The surface this binder covers is an arginine-rich helix and its neighboring loops, where small hydrophobic patches lie among positive charges. It belongs to 5-formyltetrahydrofolate cyclo-ligase from Propionibacteriales, and the 89-residue minibinder meets it mainly through its second and third helices. Every complex described here is a model, and every outcome is computed rather than measured.

Target sequence: MSQPKSRTAKQDLRRRLLTGRSRRSPIEVERAGHGLADQMAGLIQQAGASTVAAYLSVAAEPETGPLIERLHAQGITVLLPLVDAEHDLDWAAFGPNETRPGRFGLIEPAGARLGVTAIAAAEVICCPGLAGSIEGHRLGRGGGFYDRALARAQPGALRCLLLYDDEVLTAVPTDSHDQQVDVLVTPTRTITTSASRH

Starting binder: MSKEKEYEKIKVEGPYPVTPEQIKNLTEEVTKEVFKVLKKKFKKVGVSKKTRNAVLSYARGMISQFLMAGMEPGEVFEIITKNLVEFLN

Predicted structure:
């Protein structure tokens, strides 16, 4: 087994982490989602957030449905991403008329598109990823979408990476364009990173 | 943001380049093969239409993520098929 360059190291790590995720049952994925919603509740309340950027979880990602529903029920505006014609993240507000896939669905929001810069309105940003480090480095899905989106976030926004407990790693391979996060959130705990500006 | 960076936006890394279009096409092909295997299982277990659609959507999402991470289509098929058959038991 060779020690590849940083780009190859990311690919190998993603494969290993995805293989681990693929073994989680739908029940485990759902339970993780409730745990994440519980952990996020404190952070969002403390931030006094009226606008939160989140995402619709897919496949074996810890479910974000419970979090999104709770925030919506509290009157918080939830921004959800969609890929625009330029292959960048555009945003729309979550609304009650959208179809919810539950644990297995992938759905884009149906609401009006607000523009790639709309993320700047979010006081808390929930990011997907496969792994994160205490230094705030994030191993993303591989598309680079969130690195570009985070660069548009307001400076004071709390950047949260949502993970399973075993995806908090000692080190994560990095590139020059990678954006760091403030907090790692798992079903059981919240970890402030050394990159936090809070 | 420029469109010329589409494959860079996906950040397909590793020894083989896989474009976003290639990933989309491979995901569709692998999903079709997984569905062929699961079709018989769905009938045997008698899963609801809602559950069937959820399982297929899960499979598509996992397949896409594995392919973006550079895993070979055949390997992805084997892993996903095995896991989903076990989940339906």
């Amino acid at each position: 087994m060779s020690q590849p360059k940083s780009r190859t190291a990311k690919q190998d790590l993603r494969r290993r982490l995805l293989t681990g995720r693929s073994r989680r049952s739908p029940i485990e994925v759902e339970r993780a989602g409730h745990g994440l919603a519980d952990q996020m509740a404190g952070l969002i309340q403390q931030a006094g957030a009226s606008t939160v950027a989140a995402y619709l979880s897919v496949a074996a990602e810890p479910e974000t449905g419970p979090l999104i529903e709770r925030l919506h029920a509290q009157g918080i505006t939830v921004l959800l991403p969609l890929v625009d014609a330029e292959h960048d993240l555009d945003w729309a507000a979550f609304g009650p008329n959208e179809t919810r896939p539950g644990r297995f669905g992938l759905i884009e929001p149906a609401g009006a598109r607000l523009g790639v810069t709309a993320i700047a309105a979010a006081e808390v940003i929930c990011c997907p990823g496969l792994a994160g480090s205490i230094e705030g480095h994030r191993l993303g899905r591989g598309g680079g979408f969130y690195d570009r989106a985070l660069a548009r976030a307001q400076p004071g926004a709390l950047r949260c990476l949502l993970l399973y407990d075993d995806e908090v790693l000692t080190a994560v391979p990095t590139d020059s364009h990678d954006q760091q996060v403030d907090v790692l959130v798992t079903p059981t705990r919240t970890i402030t990173t050394s990159a936090s500006r809070h | 943001m420029s469109k010329e960076k589409e494959y860079e936006k996906i950040k397909v890394e590793g020894p083989y380049p896989v474009t976003p279009e290639q990933i989309k096409n491979l995901t569709e092909e692998v999903t079709k093969e997984v569905f062929k295997v699961l079709k018989k299982k769905f009938k045997k277990v008698g899963v609801s239409k809602k559950t069937r659609n959820a399982v297929l959507s899960y499979a598509r999402g996992m397949i896409s993520q594995f392919l973006m991470a550079g895993m070979e289509p055949g390997e992805v098929f084997e892993i996903i098929t095995k896991n989903l058959v076990e989940f339906l038991n």

Each step mutates the parent sequence, meaning the best design so far. Mutated positions always belong to the binder.

## Step 1: E13L/Q65E

E13 sits in a loop near the target's like-charged D175, while Q65, on helix 2, rests against target L18. The predicted effect of E13L/Q65E is a large decrease in binding. The model finds no reliable arrangement for the complex, so the contacts cannot tell us which mutation is responsible.

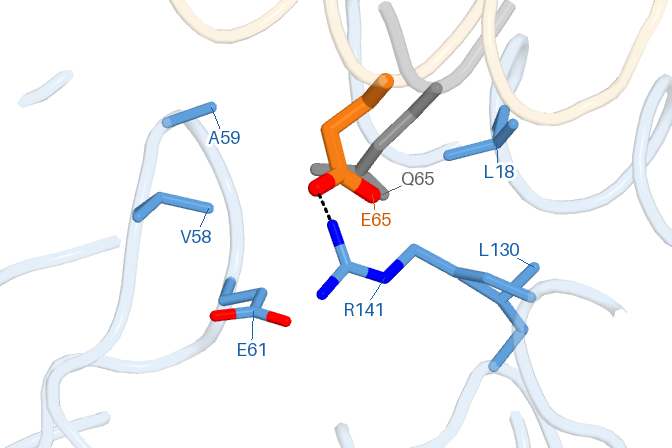
Q65E near target L18, E61 and R141, with the old side chain gray, the new one orange and target residues blue. Only one of the repeated predictions is pictured each time, with dashes for its possible hydrogen bonds; some don't hold up in repeat predictions, and the text doesn't count them.

## Step 2: M68E

M68, on helix 2, only grazes target R141, G142 and G143. With glutamate here, the binder is expected to bind much more strongly, and M68E is carried forward.

E68 forms a salt bridge with target R141 and a backbone hydrogen bond to Q11. The binder shifts, bringing its Q65 against R141 too, although its E75 loses a salt bridge to target R15. Turning an underused side chain into a charge partner probably explains the gain.

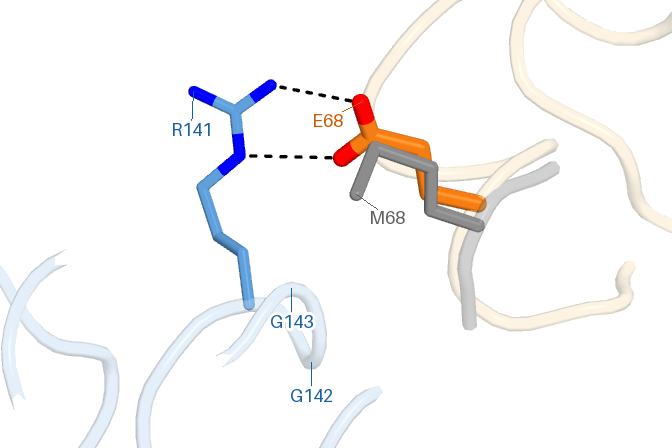
M68E beside target R141, G142 and G143.

## Step 3: F87E

F87, on helix 3, lies along the target from R23 to P26. With F87E in place, the binder falls far below the parent sequence in predicted binding. Glutamate keeps only the P26 contact and makes no salt bridge with the nearby arginines, so it may pay the cost of shedding water for little return.

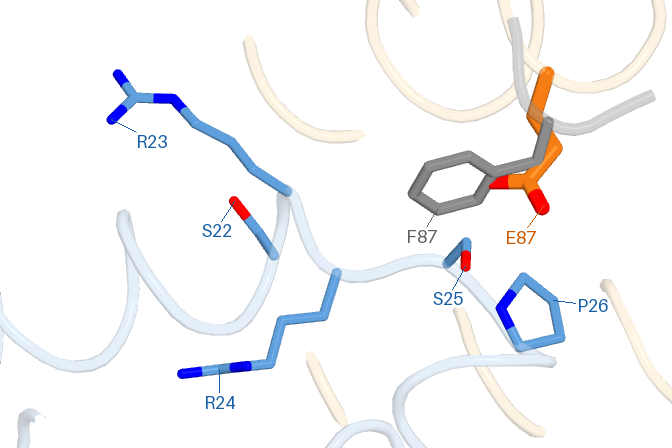
F87E along target residues S22 to P26.

## Step 4: F66V

F66, on helix 2, covers target L18, T19 and S22. For F66V, computed binding drops sharply. Valine reaches only L18, and the binder moves, breaking the salt bridge from its E68 to target R141 and the hydrogen bond from its N83 to target S22. A short, branched side chain may seat the helix poorly.

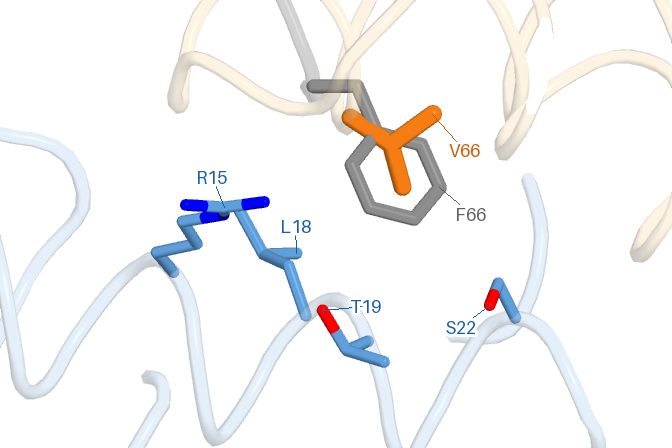
F66V facing target L18, T19 and S22.

## Step 5: V47T/F66M

V47 is a loop residue with no lasting target contact, and F66 again starts against target L18, T19 and S22. Given both mutations, the binder is predicted to bind more strongly, and the pair joins the parent sequence.

T47 makes no lasting contact either, and M66 touches just L18. Binder E13 gains a salt bridge to target R14, and binder Y58 a hydrogen bond to the target's S22 backbone. Long, flexible methionine may let the helix settle better, though this step cannot separate the mutations.

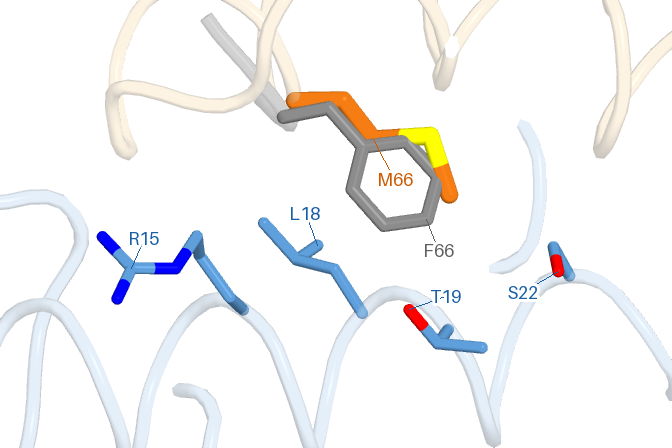
F66M facing target L18, T19 and S22.

## Step 6: M62L

M62, on helix 2, spans target S22, A59 and A60. Carrying M62L, the binder underperforms the parent sequence in the prediction. Leucine keeps only S22, and the bonds just gained by binder E13 and Y58 disappear. With the binder seated this way, a branched side chain may reach the alanines less easily.

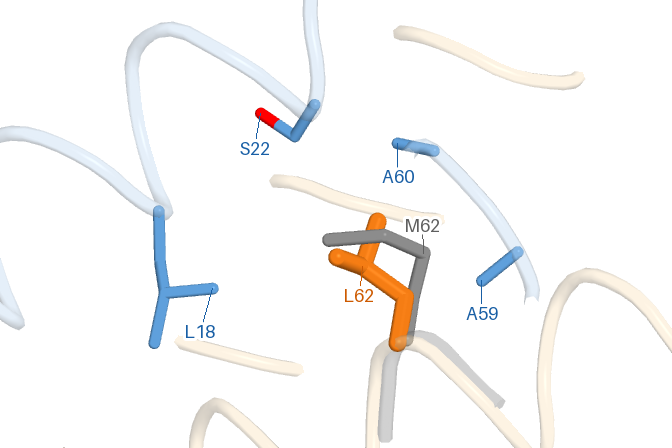
M62L among target S22, A59 and A60.

## Step 7: F87L

The ring of F87 still covers target R23 through P26. The modeled result of F87L is a decrease in binding. Leucine touches R24 and S25 alone, and binder E68 loses its salt bridge to target R141. The cost may come from this repositioning as much as from the smaller side chain.

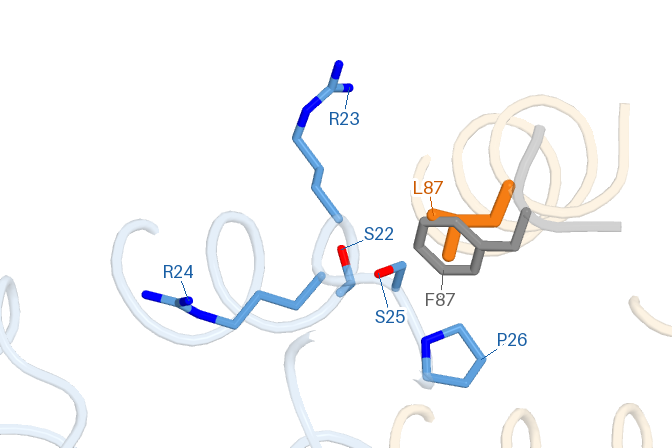
F87L along target residues S22 to P26.

## Step 8: A69L/F87Y

A69, on helix 2, touches target R14, while F87 lies on target R23 through P26. If both are mutated, the binder is expected to bind far less strongly.

Yet L69 reaches target R14, R15 and L18, and Y87 keeps the ring's packing while adding hydrogen bonds to the target backbone from S22 to R24. The contacts do not explain the loss, a reminder that a busier interface need not be a better one.

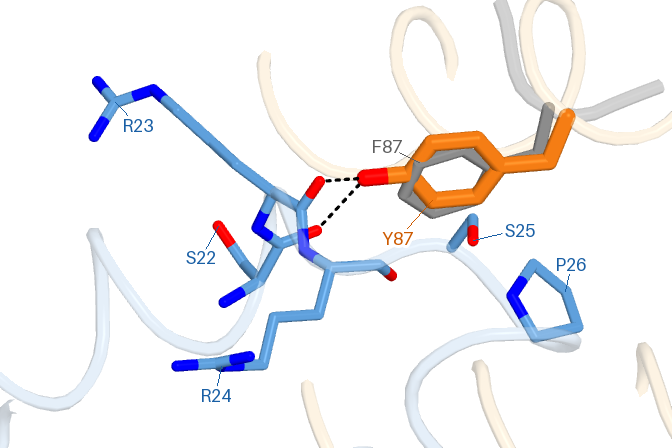
F87Y along target residues S22 to P26.

## Step 9: Y58Q

Y58, on helix 2, leans on target A59 and A60 and hydrogen bonds to the S22 backbone. With Y58Q in place, the binder is predicted to outperform the parent sequence, and the mutation is kept.

Q58 bonds instead to the backbone of target R24 and lies against P26 and A60. Binder A54 now meets P26 too, and binder M62 adds target L18 and R21. The slimmer glutamine seems to preserve a backbone bond while letting its neighbors draw closer.

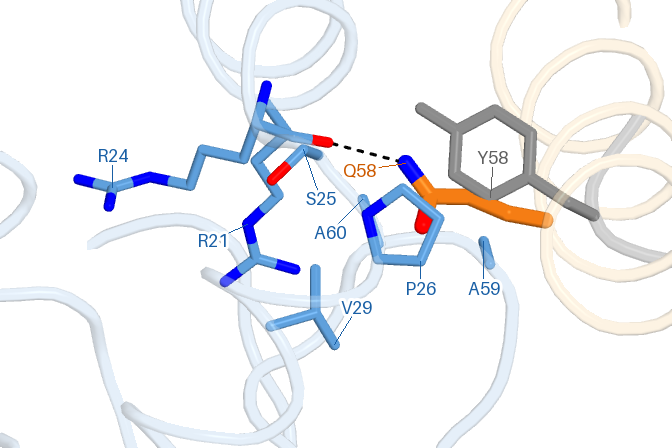
Y58Q near target R24, P26, A59 and A60.

## Step 10: E75W

In the current parent sequence, E75 on helix 3 again forms a salt bridge with target R15. E75W brings a large decrease in predicted binding, and the binder has no dependable placement. Losing the charge pair, adding a bulky ring, or both could be the cause.

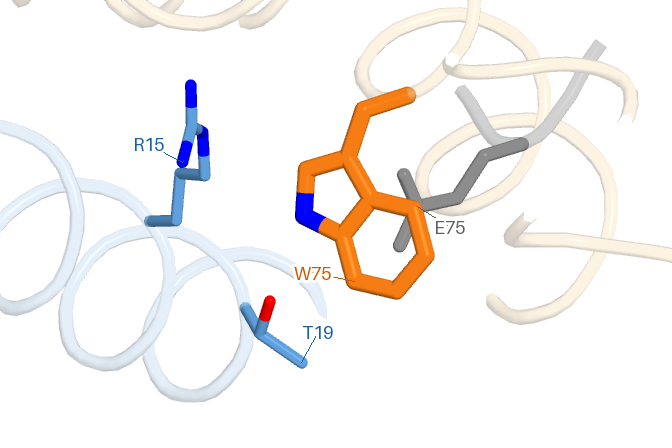
E75W beside target R15 and T19.

## Step 11: V55L/M66Q

On helix 2, V55 just brushes target P26, and M66 rests on target L18. Mutated at both sites, the binder is predicted to bind much more weakly. No trustworthy complex emerges. Polar glutamine may be a poor partner for L18, but the larger residue at 55 could also contribute.

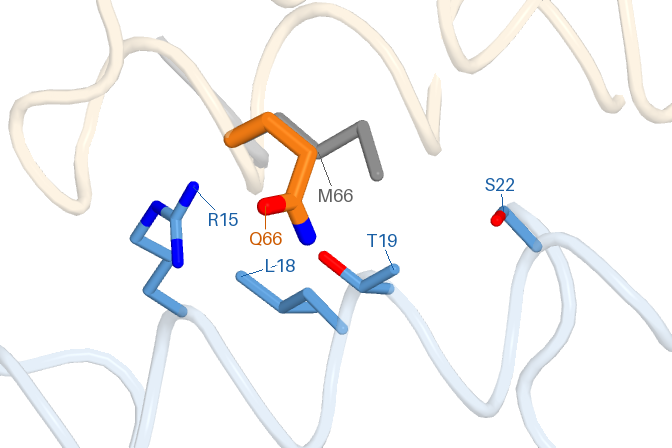
M66Q overlaid on the earlier design's pose, near target L18, T19 and S22.

## Step 12: Q58Y/N83D

Q58 bonds to the target's R24 backbone and touches P26 and A60. N83, on helix 3, hydrogen bonds to target S22 and lies against S22 and R23. With Q58Y/N83D, the binder trails the parent sequence by a wide predicted margin.

Tyrosine resumes its old contacts, and the packing that binder A54 and M62 gained in step 9 vanishes. D83 keeps the S22 bond and R23 contact. The reversal plausibly accounts for some of the loss, but the share of N83D is unknown.

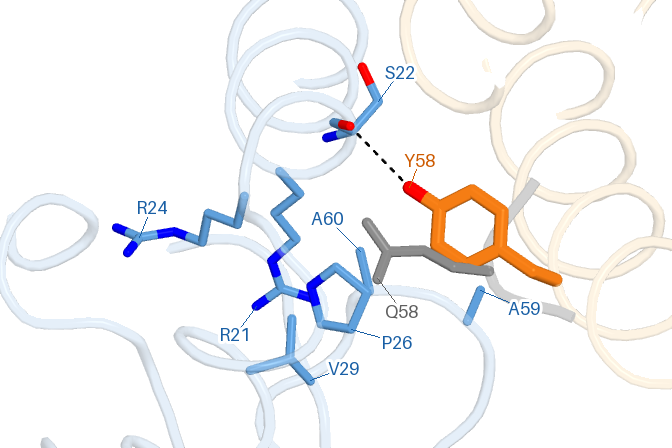
Q58Y near target S22, R24, P26, A59 and A60.

## Step 13: V55I/M66R

V55 skims target P26, and M66 sits against target L18. The computed change for V55I/M66R is a steep fall in binding, with no reliable docking arrangement. Arginine could be repelled by this positively charged target helix, although its effect is entangled with that of V55I.

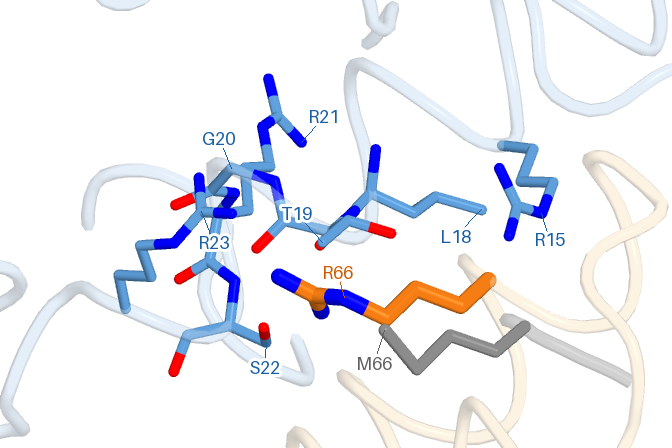
M66R overlaid on the earlier design's pose, near target R15, L18, R21 and R23.

## Step 14: M66F

M66 contacts target L18. If the original phenylalanine returns, the binder is expected to bind much less strongly. The ring regains target T19 and S22, so lost contact is not the explanation. This single mutation does show that methionine is favored in the current background, perhaps for its flexibility.

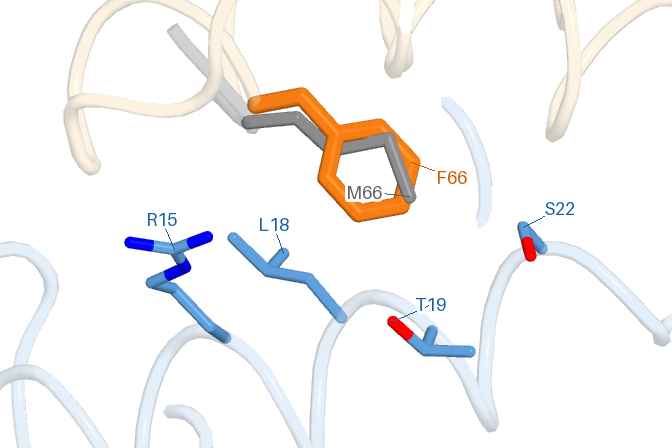
M66F facing target L18, T19 and S22.

## Step 15: M62L/F87S

M62 now nestles among target L18, R21, S22, A59 and A60, while F87 covers target R23 through P26. With M62L/F87S in place, the binder roughly matches the parent sequence in predicted binding, and the pair is not adopted.

L62 keeps S22 and, this time, both alanines, while S87 touches only S25. The reduced contacts do not explain the tie. Preferences seen at these positions in steps 6 and 7 may depend on the rest of the binder.

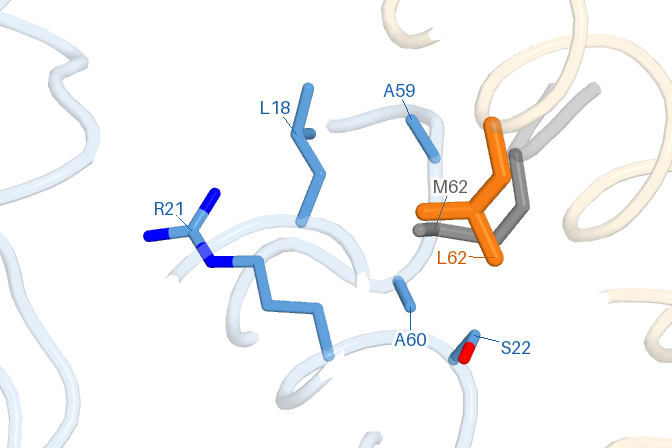
M62L among target L18, R21, S22, A59 and A60.

## Step 16: M62R

M62 bridges the target's helix at L18, R21 and S22 and its loop at A59 and A60. For M62R, predicted binding decreases greatly, and the model cannot place the binder with confidence. A positive charge is probably hard to bury in a partly hydrophobic site bordered by arginines.

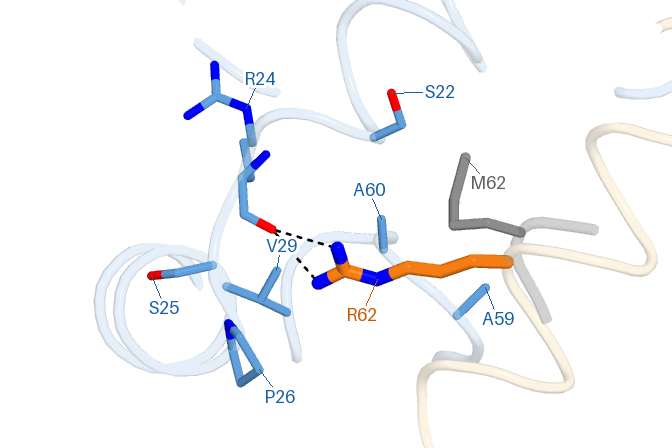
M62R near target S22, R24, A59 and A60.

## Step 17: I79A

I79, on helix 3, rests on target T19. Trimmed to alanine here, the binder is expected to bind about as strongly, and the parent sequence stays.

A79 hardly reaches target S22. Binder M66 moves from target L18 to S22 and binder E75 loses its salt bridge, while binder N83 gains hydrogen bonds to the target backbone at S22 and R24. These changes may roughly cancel.

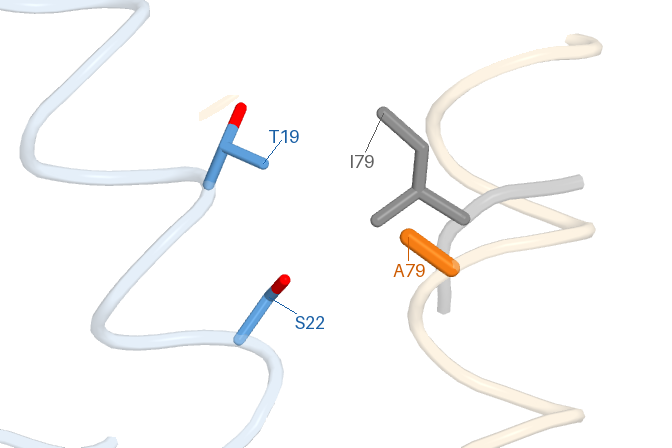
I79A beside target T19 and S22.

## Step 18: M62E

M62 again starts against target L18, R21, S22, A59 and A60. With M62E, the binder is predicted to fall well short of the parent sequence, and no convincing complex forms. Since both charges fare badly here, the site likely needs a nonpolar side chain despite the surrounding arginines.

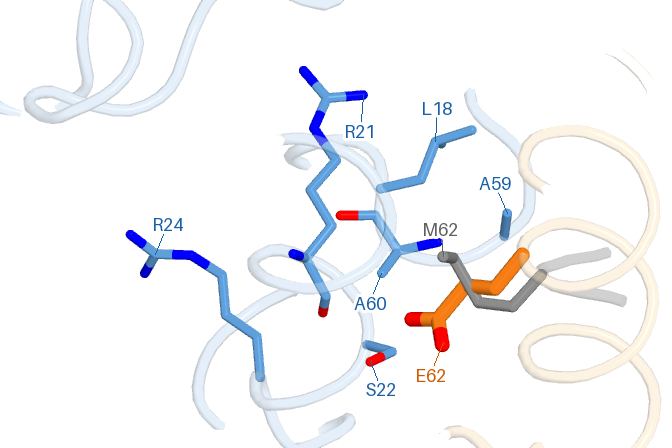
M62E overlaid on the earlier design's pose, among target L18, R21, S22, A59 and A60.

## The best design and what this target wants

The best design comes from step 9 and carries V47T/Y58Q/F66M/M68E. Its modeled interface is confident, and its predicted binding is far better than that of the starting binder.

Final binder: MSKEKEYEKIKVEGPYPVTPEQIKNLTEEVTKEVFKVLKKKFKKVGTSKKTRNAVLSQARGMISQMLEAGMEPGEVFEIITKNLVEFLN

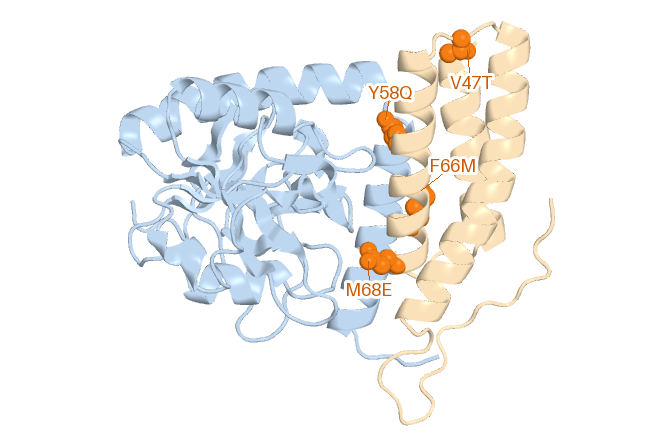
The final complex, with the target pale blue, the binder pale orange and side chains that differ from the start as orange spheres.

The predictions favor a flexible, nonpolar center on helix 2, with methionine at 62 between the target's helix and its A59 and A60, and methionine at 66 against target L18. On either side they favor polar anchors: glutamine at 58 for the target's R24 backbone, and glutamate at 68 for target R141.

On helix 3, the favored design pairs E75 with target R15, N83 with target S22, and F87 with target R23 through P26. There is some latitude here, since alanine is tolerated at 79, as is serine at 87 alongside M62L.

The predictions argue against either charge at 62, valine or phenylalanine at 66, tryptophan at 75, and glutamate or leucine at 87. Polar residues at 66 also look risky, though they appear only in paired mutations. On this positively charged surface, the models reward an added acid where it pairs directly with an arginine, and prefer the center of the interface to stay hydrophobic.